User: The target is the YopX protein domain-containing protein.

Target sequence: MTFDDGIVKIYRKVNEAGKGELPKPALSFKSWHYFSYGILGYGRFYEAKKLDEQLEDVINIERNRQIHIGDIVVLEDGTQCSINTIKHLNDEDGIGYTELALGHINEQFDFKD

Starting minibinder: GLSRYRVRLTAKDDAVIERASPKMRGFMPPGRGEIKYRFRAATEEEALAYARDNVRKNGVSLDDFEVVVRRLN

Predicted starting complex, target first:
Amino acid sequence: MTFDDGIVKIYRKVNEAGKGELPKPALSFKSWHYFSYGILGYGRFYEAKKLDEQLEDVINIERNRQIHIGDIVVLEDGTQCSINTIKHLNDEDGIGYTELALGHINEQFDFKD
Amino acid sequence: GLSRYRVRLTAKDDAVIERASPKMRGFMPPGRGEIKYRFRAATEEEALAYARDNVRKNGVSLDDFEVVVRRLN
Repeated sequence: MTFDDGIVKIYRKVNEAGKGELPKPALSFKSWHYFSYGILGYGRFYEAKKLDEQLEDVINIERNRQIHIGDIVVLEDGTQCSINTIKHLNDEDGIGYTELALGHINEQFDFKD
Repeated sequence: GLSRYRVRLTAKDDAVIERASPKMRGFMPPGRGEIKYRFRAATEEEALAYARDNVRKNGVSLDDFEVVVRRLN
């Protein structure tokens, strides 16, 4: 398996609210990875289009067990995505990879500086 | 309907990379000033418009890049 579709960035949410303020999540950089797009099966793609569901895409990266649900994925166009599922798989040659199913989010988080 | 488009941008020189915002620059590793967008759009022209808007928001112009557009489906 090759990862030649670009670079994806992973961020974790952190609280930037001061003491006594409501929580204010922002994105703290975690890691970046080369990725490839995964295959959306005909049924999965068709159901998403038919129901106007918020499935952004499926991507694959080299095996990584440090990415968790709740982390935010940022694509090369700046789109912020949630992670619906994480699967740790092996390809036909036994090479480990991590599949991330990306979902749409309506909220746009600020980046921590 | 919508089609998927890949818009590949290759910086015409290193100065483009240096002018780009830090966020965009992080997707263009040293020695290769290339970024690949994937958009869902009704037409190639709409996909190019999305790319133009994106690079402008990052402090550069689409004219700073060699552009290749490919419909994926």

All structures and binding effects here are computed predictions, not measurements.

What happens with F27H in the binder's second helix and R38V in its second strand?

Expert: The predicted effect is negative, so the starting design remains the current lead. Binder Phe27 rests against target Ile7, Lys9, Leu75 and Glu76, while binder Arg38 lies against target Tyr37. The smaller replacements may cover these surfaces less well, but the variant has no reliable pose, and their effects cannot be separated.

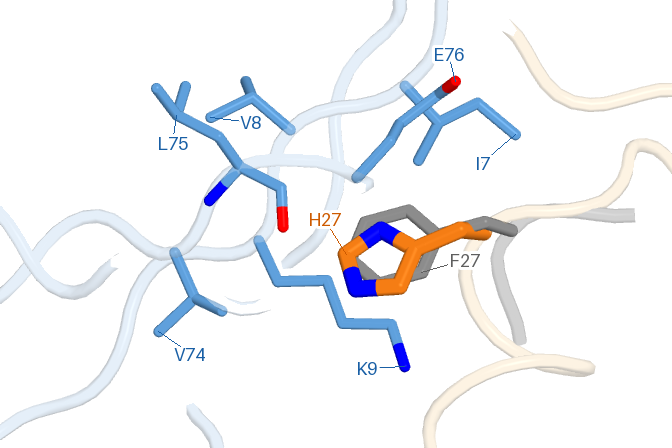
F27H overlaid on the starting pose, with the old side chain gray, the new one orange, and target residues including Ile7, Lys9, Leu75 and Glu76 blue. Each close-up shows one of several predicted models, with close polar atoms joined by dashes; some don't hold up in repeat predictions, and the text doesn't count them.

User: What about R4L in the first strand with I35T in the second?

Expert: Computed binding goes down, and neither substitution is kept. Leucine cannot preserve the salt bridge from binder Arg4 to target Asp57, and threonine offers less nonpolar surface than binder Ile35 sets against target Glu76. Either loss could matter, though the new contacts are uncertain.

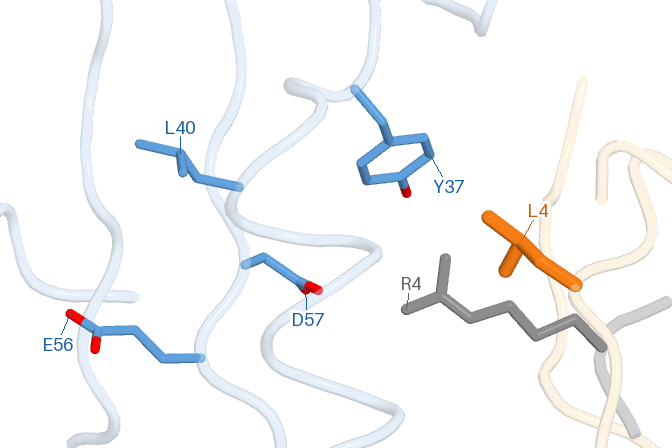
R4L near target Tyr37, Leu40, Glu56 and Asp57.

User: How does F27Y fare alongside R40H in the second strand?

Expert: This variant underperforms in silico and is set aside. Tyrosine brings a hydroxyl to the partly hydrophobic patch around target Ile7 and Leu75, while histidine may not reach the backbone of target Glu56, to which binder Arg40 hydrogen-bonds. Without a dependable pose, both explanations are tentative.

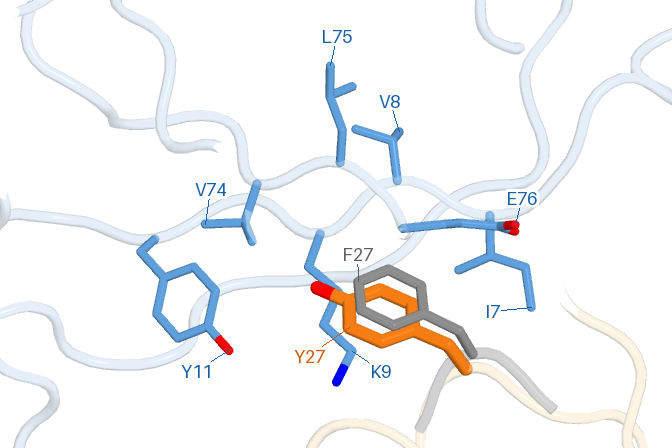
F27Y overlaid on the starting pose, near target Ile7, Lys9, Tyr11 and Leu75.

User: And R4F by itself?

Expert: R4F is predicted to boost binding, and this variant becomes the current lead. Binder position 4 trades its salt bridge with target Asp57 for packing against target Phe45. Elsewhere, binder Arg32 gains contacts with target Gly6 and Ile7 and a salt bridge to target Glu76. Burying an aromatic ring may be worth more here than a charge pair that competes with water.

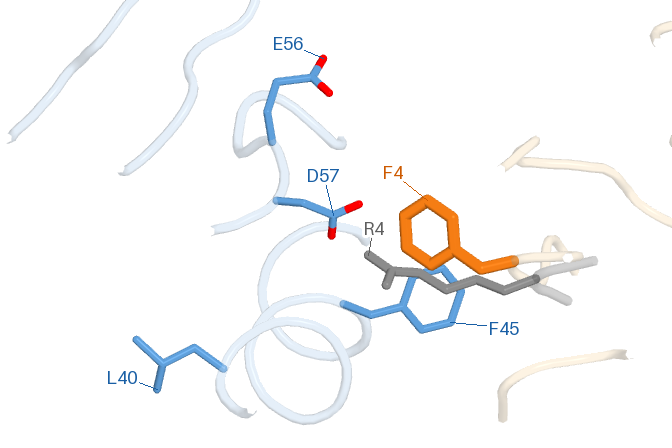
R4F with target Leu40, Phe45, Glu56 and Asp57.

User: With Phe4 in place, what does R40K do?

Expert: Computed binding is essentially unchanged, so Arg40 stays. In the current lead, binder Arg40 only grazes target Glu53 and Leu55, and lysine just brushes Glu53. Exchanging two long, positive side chains at such a marginal contact probably disturbs little.

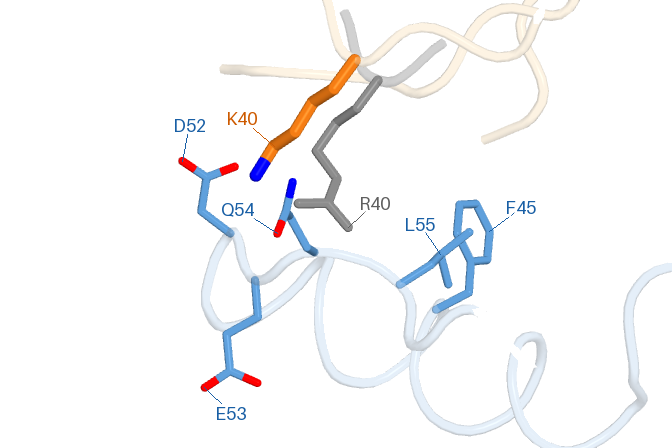
R40K with target Phe45, Glu53 and Leu55.

User: What about S3A in the first strand?

Expert: The predicted effect is neutral, and the substitution is not adopted. Binder Ser3 hardly reaches target Phe45, and alanine makes no lasting contact with the target, suggesting that the hydroxyl adds little.

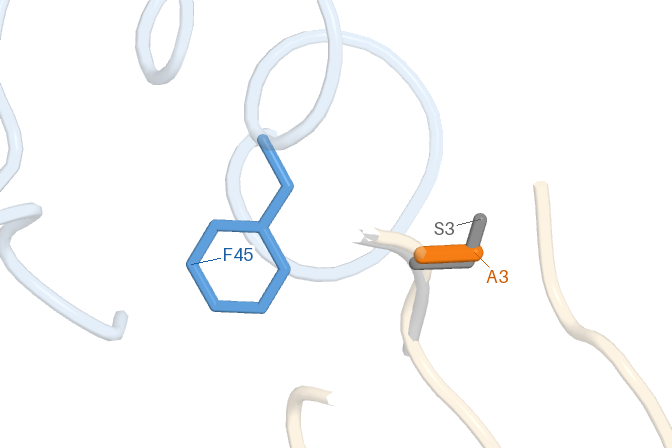
S3A beside target Phe45.

User: And R6A, further along that strand?

Expert: Computed binding goes down sharply, so Arg6 is retained. This binder arginine forms a salt bridge with target Asp5, and alanine has neither the charge nor the reach to replace it. The variant cannot be placed reliably, but as a single substitution it points to an important role for this side chain.

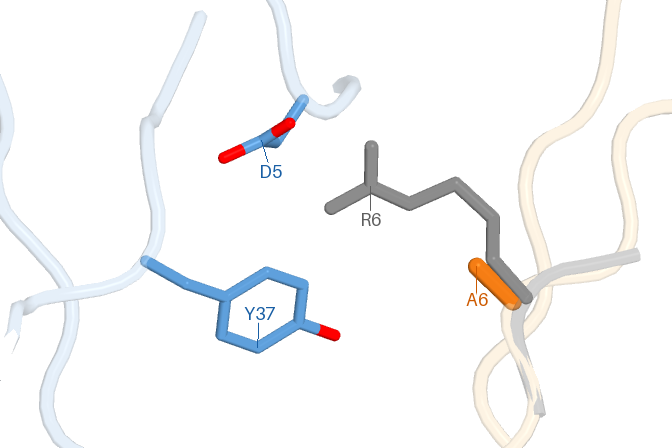
R6A overlaid on the lead's pose, with target Asp5 and Tyr37.

User: What comes of pairing I35N with N54Y in the third helix?

Expert: The pair is computed to be strongly unfavorable and is dropped. Binder Ile35 leans on target Glu76, while binder Asn54 touches target Asp77 and hydrogen-bonds to its backbone. Asparagine at 35 could weaken the packing, and a bulky tyrosine at 54 could crowd this target loop. No trustworthy pose emerges to distinguish these possibilities.

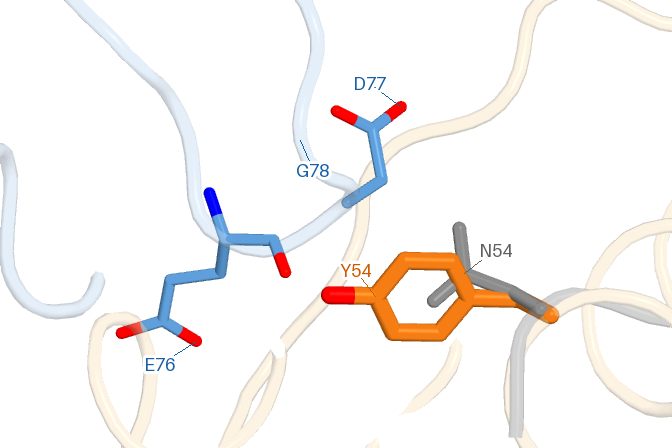
N54Y overlaid on the lead's pose, with target Glu76, Asp77 and Gly78.

User: How about F39Y in the second strand?

Expert: It is predicted to diminish binding greatly, and the current lead stands. Binder Phe39 sits against target Asp77, whereas the tyrosine's position is unresolved. The added hydroxyl may lack room or a hydrogen-bond partner, but the contacts do not explain so large a loss.

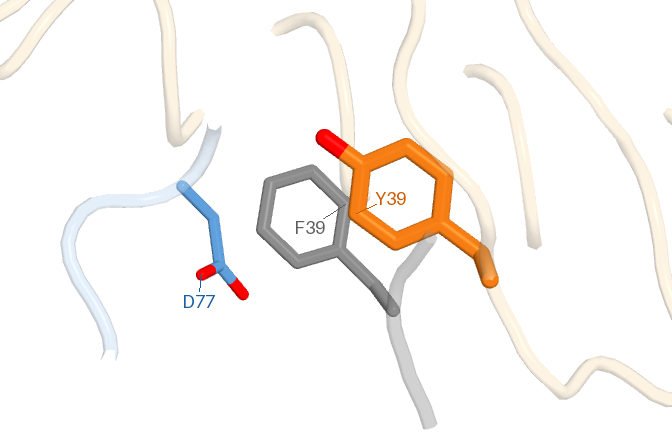
F39Y beside target Asp77.

User: What does P29V do in the loop after the second helix?

Expert: It performs about level with the current lead in silico and is not carried forward. Binder Pro29 packs against target Ile7, while valine only skims target Ile7 and Tyr34. Binder Pro30 gains contact with target Trp32, but binder Lys23 loses a backbone hydrogen bond to target Lys9, and binder Arg32 leaves target Gly6 and Ile7. The gains and losses may cancel.

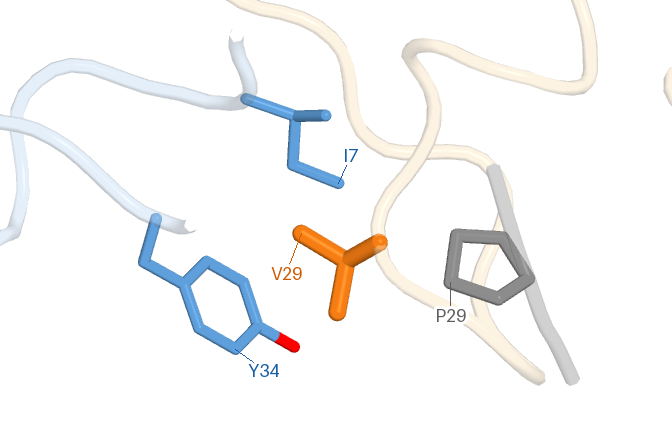
P29V with target Ile7 and Tyr34, the old binder overlaid on the new pose.

User: And P29L together with R38I?

Expert: The predicted effect is strongly negative, so both are discarded. Binder Arg38 lies along target Tyr37 and forms a salt bridge with target Asp57, which isoleucine cannot do. Leucine replaces the rigid proline touching target Ile7 and may loosen the binder's loop. Since valine is tolerated at 29, R38I is a plausible cause, but it is not isolated and the new pose is uncertain.

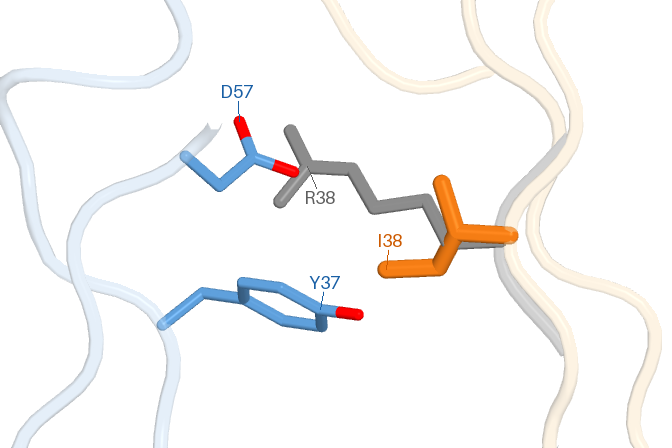
R38I overlaid on the lead's pose, with target Tyr37 and Asp57.

User: What about P29R with E66D in the third strand?

Expert: Computed binding goes up, and both substitutions join Phe4 in the current lead. Binder position 29 switches from target Ile7 to target Tyr34, where arginine's long chain and flat charged group may suit the aromatic ring. Binder Pro30 also meets that tyrosine, and binder Arg40 reaches target Phe45. Meanwhile, binder Lys23 loses its hold on target Lys9 and Phe111, as does binder Arg32 on target Gly6. Position 66 has no stable target contact before or after, making Arg29 the likelier contributor, though the gain belongs to the pair.

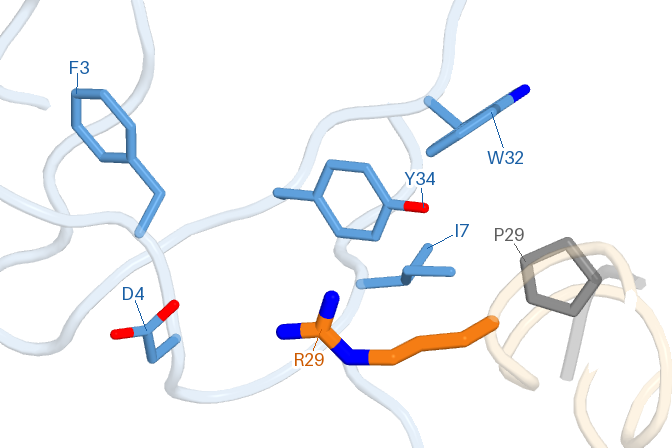
P29R with target Ile7, Trp32 and Tyr34.

User: How does the reversion F4R behave when combined with R6E?

Expert: It underperforms by a wide margin in silico, leaving the current lead intact. F4R removes the binder ring that contacts target Leu40 and Phe45. R6E turns the salt-bridge partner of target Asp5 into a like charge, which probably repels it. The new contacts are unclear, but the earlier single substitutions suggest that both changes hurt.

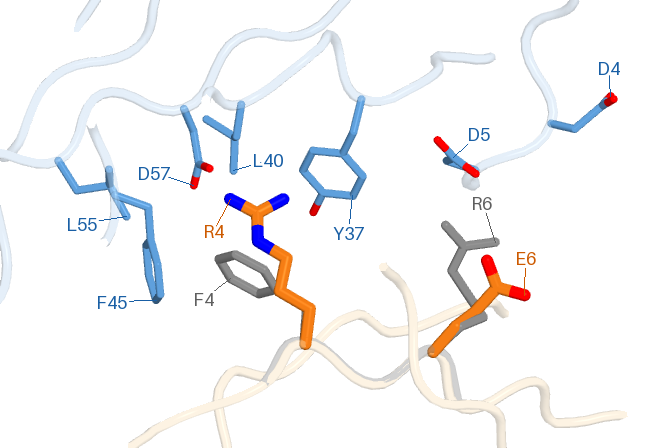
F4R and R6E overlaid on the lead's pose, with target Asp5, Leu40, Phe45 and Asp57.

User: What happens with F39L?

Expert: F39L is computed to be unfavorable and is not kept. Binder Phe39 now only grazes target Asp77, while leucine lightly touches target Arg44 and Tyr46 in a shifted pose. Binder Lys36 gains a backbone hydrogen bond to target Glu76, and binder Tyr50 packs against and hydrogen-bonds to target Asp77. However, binder Phe4, Pro30 and Tyr37 lose their packing with target Phe45, Tyr34 and Glu76, respectively. Together with F39Y, this suggests that phenylalanine's particular shape helps seat the binder.

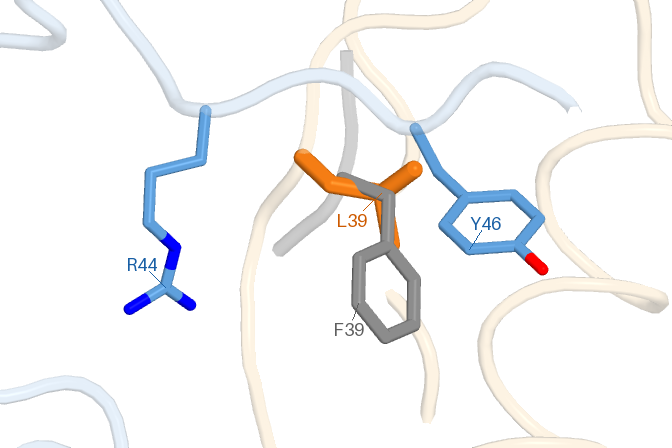
F39L with target Arg44 and Tyr46, the old binder overlaid on the new pose.

User: And R38Y alone?

Expert: Computed binding goes down steeply, so the arginine remains. Tyrosine could in principle pack against target Tyr37 as binder Arg38 does, but it cannot supply the salt bridge to target Asp57. No convincing pose is found. A need for a long, positive side chain would also fit the paired variants carrying valine or isoleucine here.

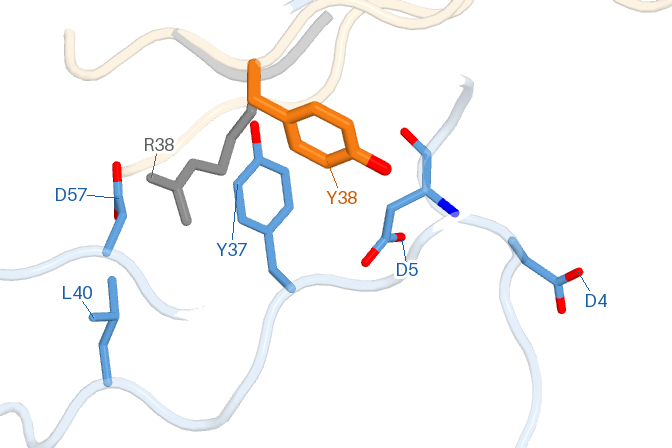
R38Y overlaid on the lead's pose, with target Asp5, Tyr37 and Asp57.

User: What does K23F do in the second helix?

Expert: This variant outperforms the current lead by a wide margin in silico and takes its place. Binder Lys23 makes only glancing contact with target Lys9 and Phe111, whereas phenylalanine settles against target Val74, Gly78 and Phe111. Binder Asn54 also regains packing with target Asp77. The ring probably buries a nonpolar patch that a charged lysine serves poorly.

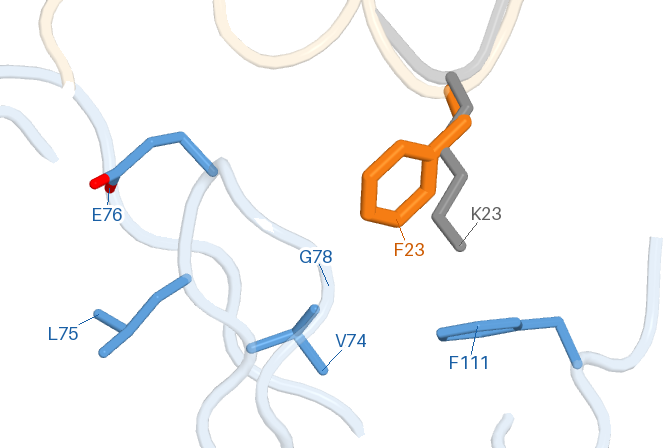
K23F with target Val74, Gly78 and Phe111.

User: How about P30R in the loop with K36E in the second strand?

Expert: Together they are predicted to diminish binding severely, and neither is retained. Binder Pro30 now rests on target Trp32, while binder Lys36 hydrogen-bonds to the backbone of target Asp4 and lies against target Asp5. Glutamate may be repelled by those aspartates, and losing proline may make the loop more flexible. The variant's placement is uncertain, and neither substitution can be singled out.

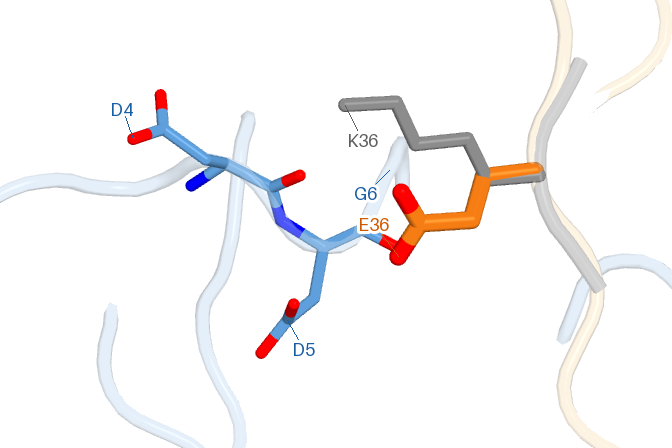
K36E overlaid on the lead's pose, with target Asp4, Asp5 and Gly6.

User: And R29D?

Expert: The predicted effect is strongly negative, so Arg29 stays. This binder arginine packs against target Tyr34, while aspartate hydrogen-bonds to it instead. A short, negative side chain may cover the ring poorly and be costly to draw out of water near an acidic target. That would fit the tolerance for uncharged proline and valine here.

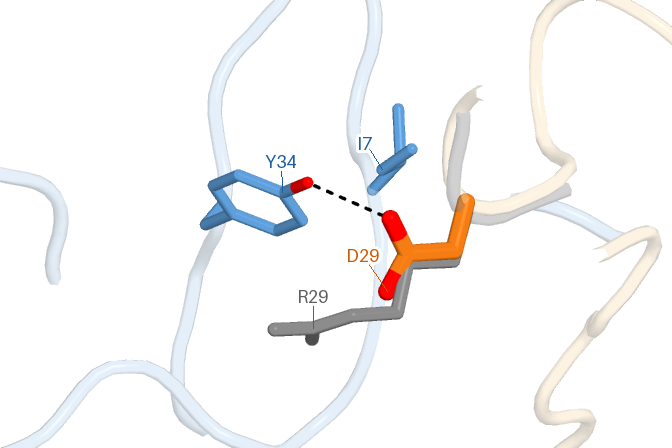
R29D with target Ile7 and Tyr34.

User: Which design comes out best overall?

Expert: The variant carrying R4F, K23F, P29R and E66D does. Its predicted binding is far better than the starting design's, and its interface is modelled with confidence.

Its sequence: GLSFYRVRLTAKDDAVIERASPFMRGFMRPGRGEIKYRFRAATEEEALAYARDNVRKNGVSLDDFDVVVRRLN

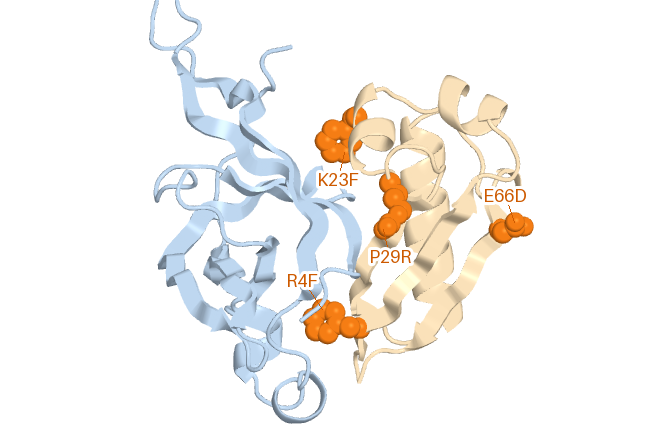
The whole final complex, with the target pale blue, the binder pale orange and the side chains that differ from the start as orange spheres.

User: What does this target want from a binder?

Expert: The predictions favor phenylalanines on its nonpolar patches. Binder Phe23 covers target Val74, Gly78 and Phe111, while binder Phe27 spans target Ile7, Lys9 and Val74 through Glu76. Binder Phe4 meets target Tyr42 in the final model, and Leu40 and Phe45 in earlier ones.

Near the target's aspartates, they favor long, positive side chains: binder Arg6 for target Asp5, binder Arg38 for target Asp57 and Tyr37, and, less certainly, binder Lys36 for target Asp4 and Asp5. In the binder's loop, Arg29 and Pro30 supply packing against target Tyr34 and Trp32. Binder Ile35, Tyr37 and Asn54 line target Glu76 and Asp77, though no variant isolates their roles.

Conservative substitutions at binder positions 3 and 40 leave computed binding about the same. The predictions disfavor removing the arginines at binder positions 6 and 38, placing aspartate at 29, and replacing Phe39 with tyrosine or leucine, despite its slight direct contact. On the weaker evidence of paired substitutions, they also argue against acidic residues at 6 or 36 and more polar side chains at 27 or 35.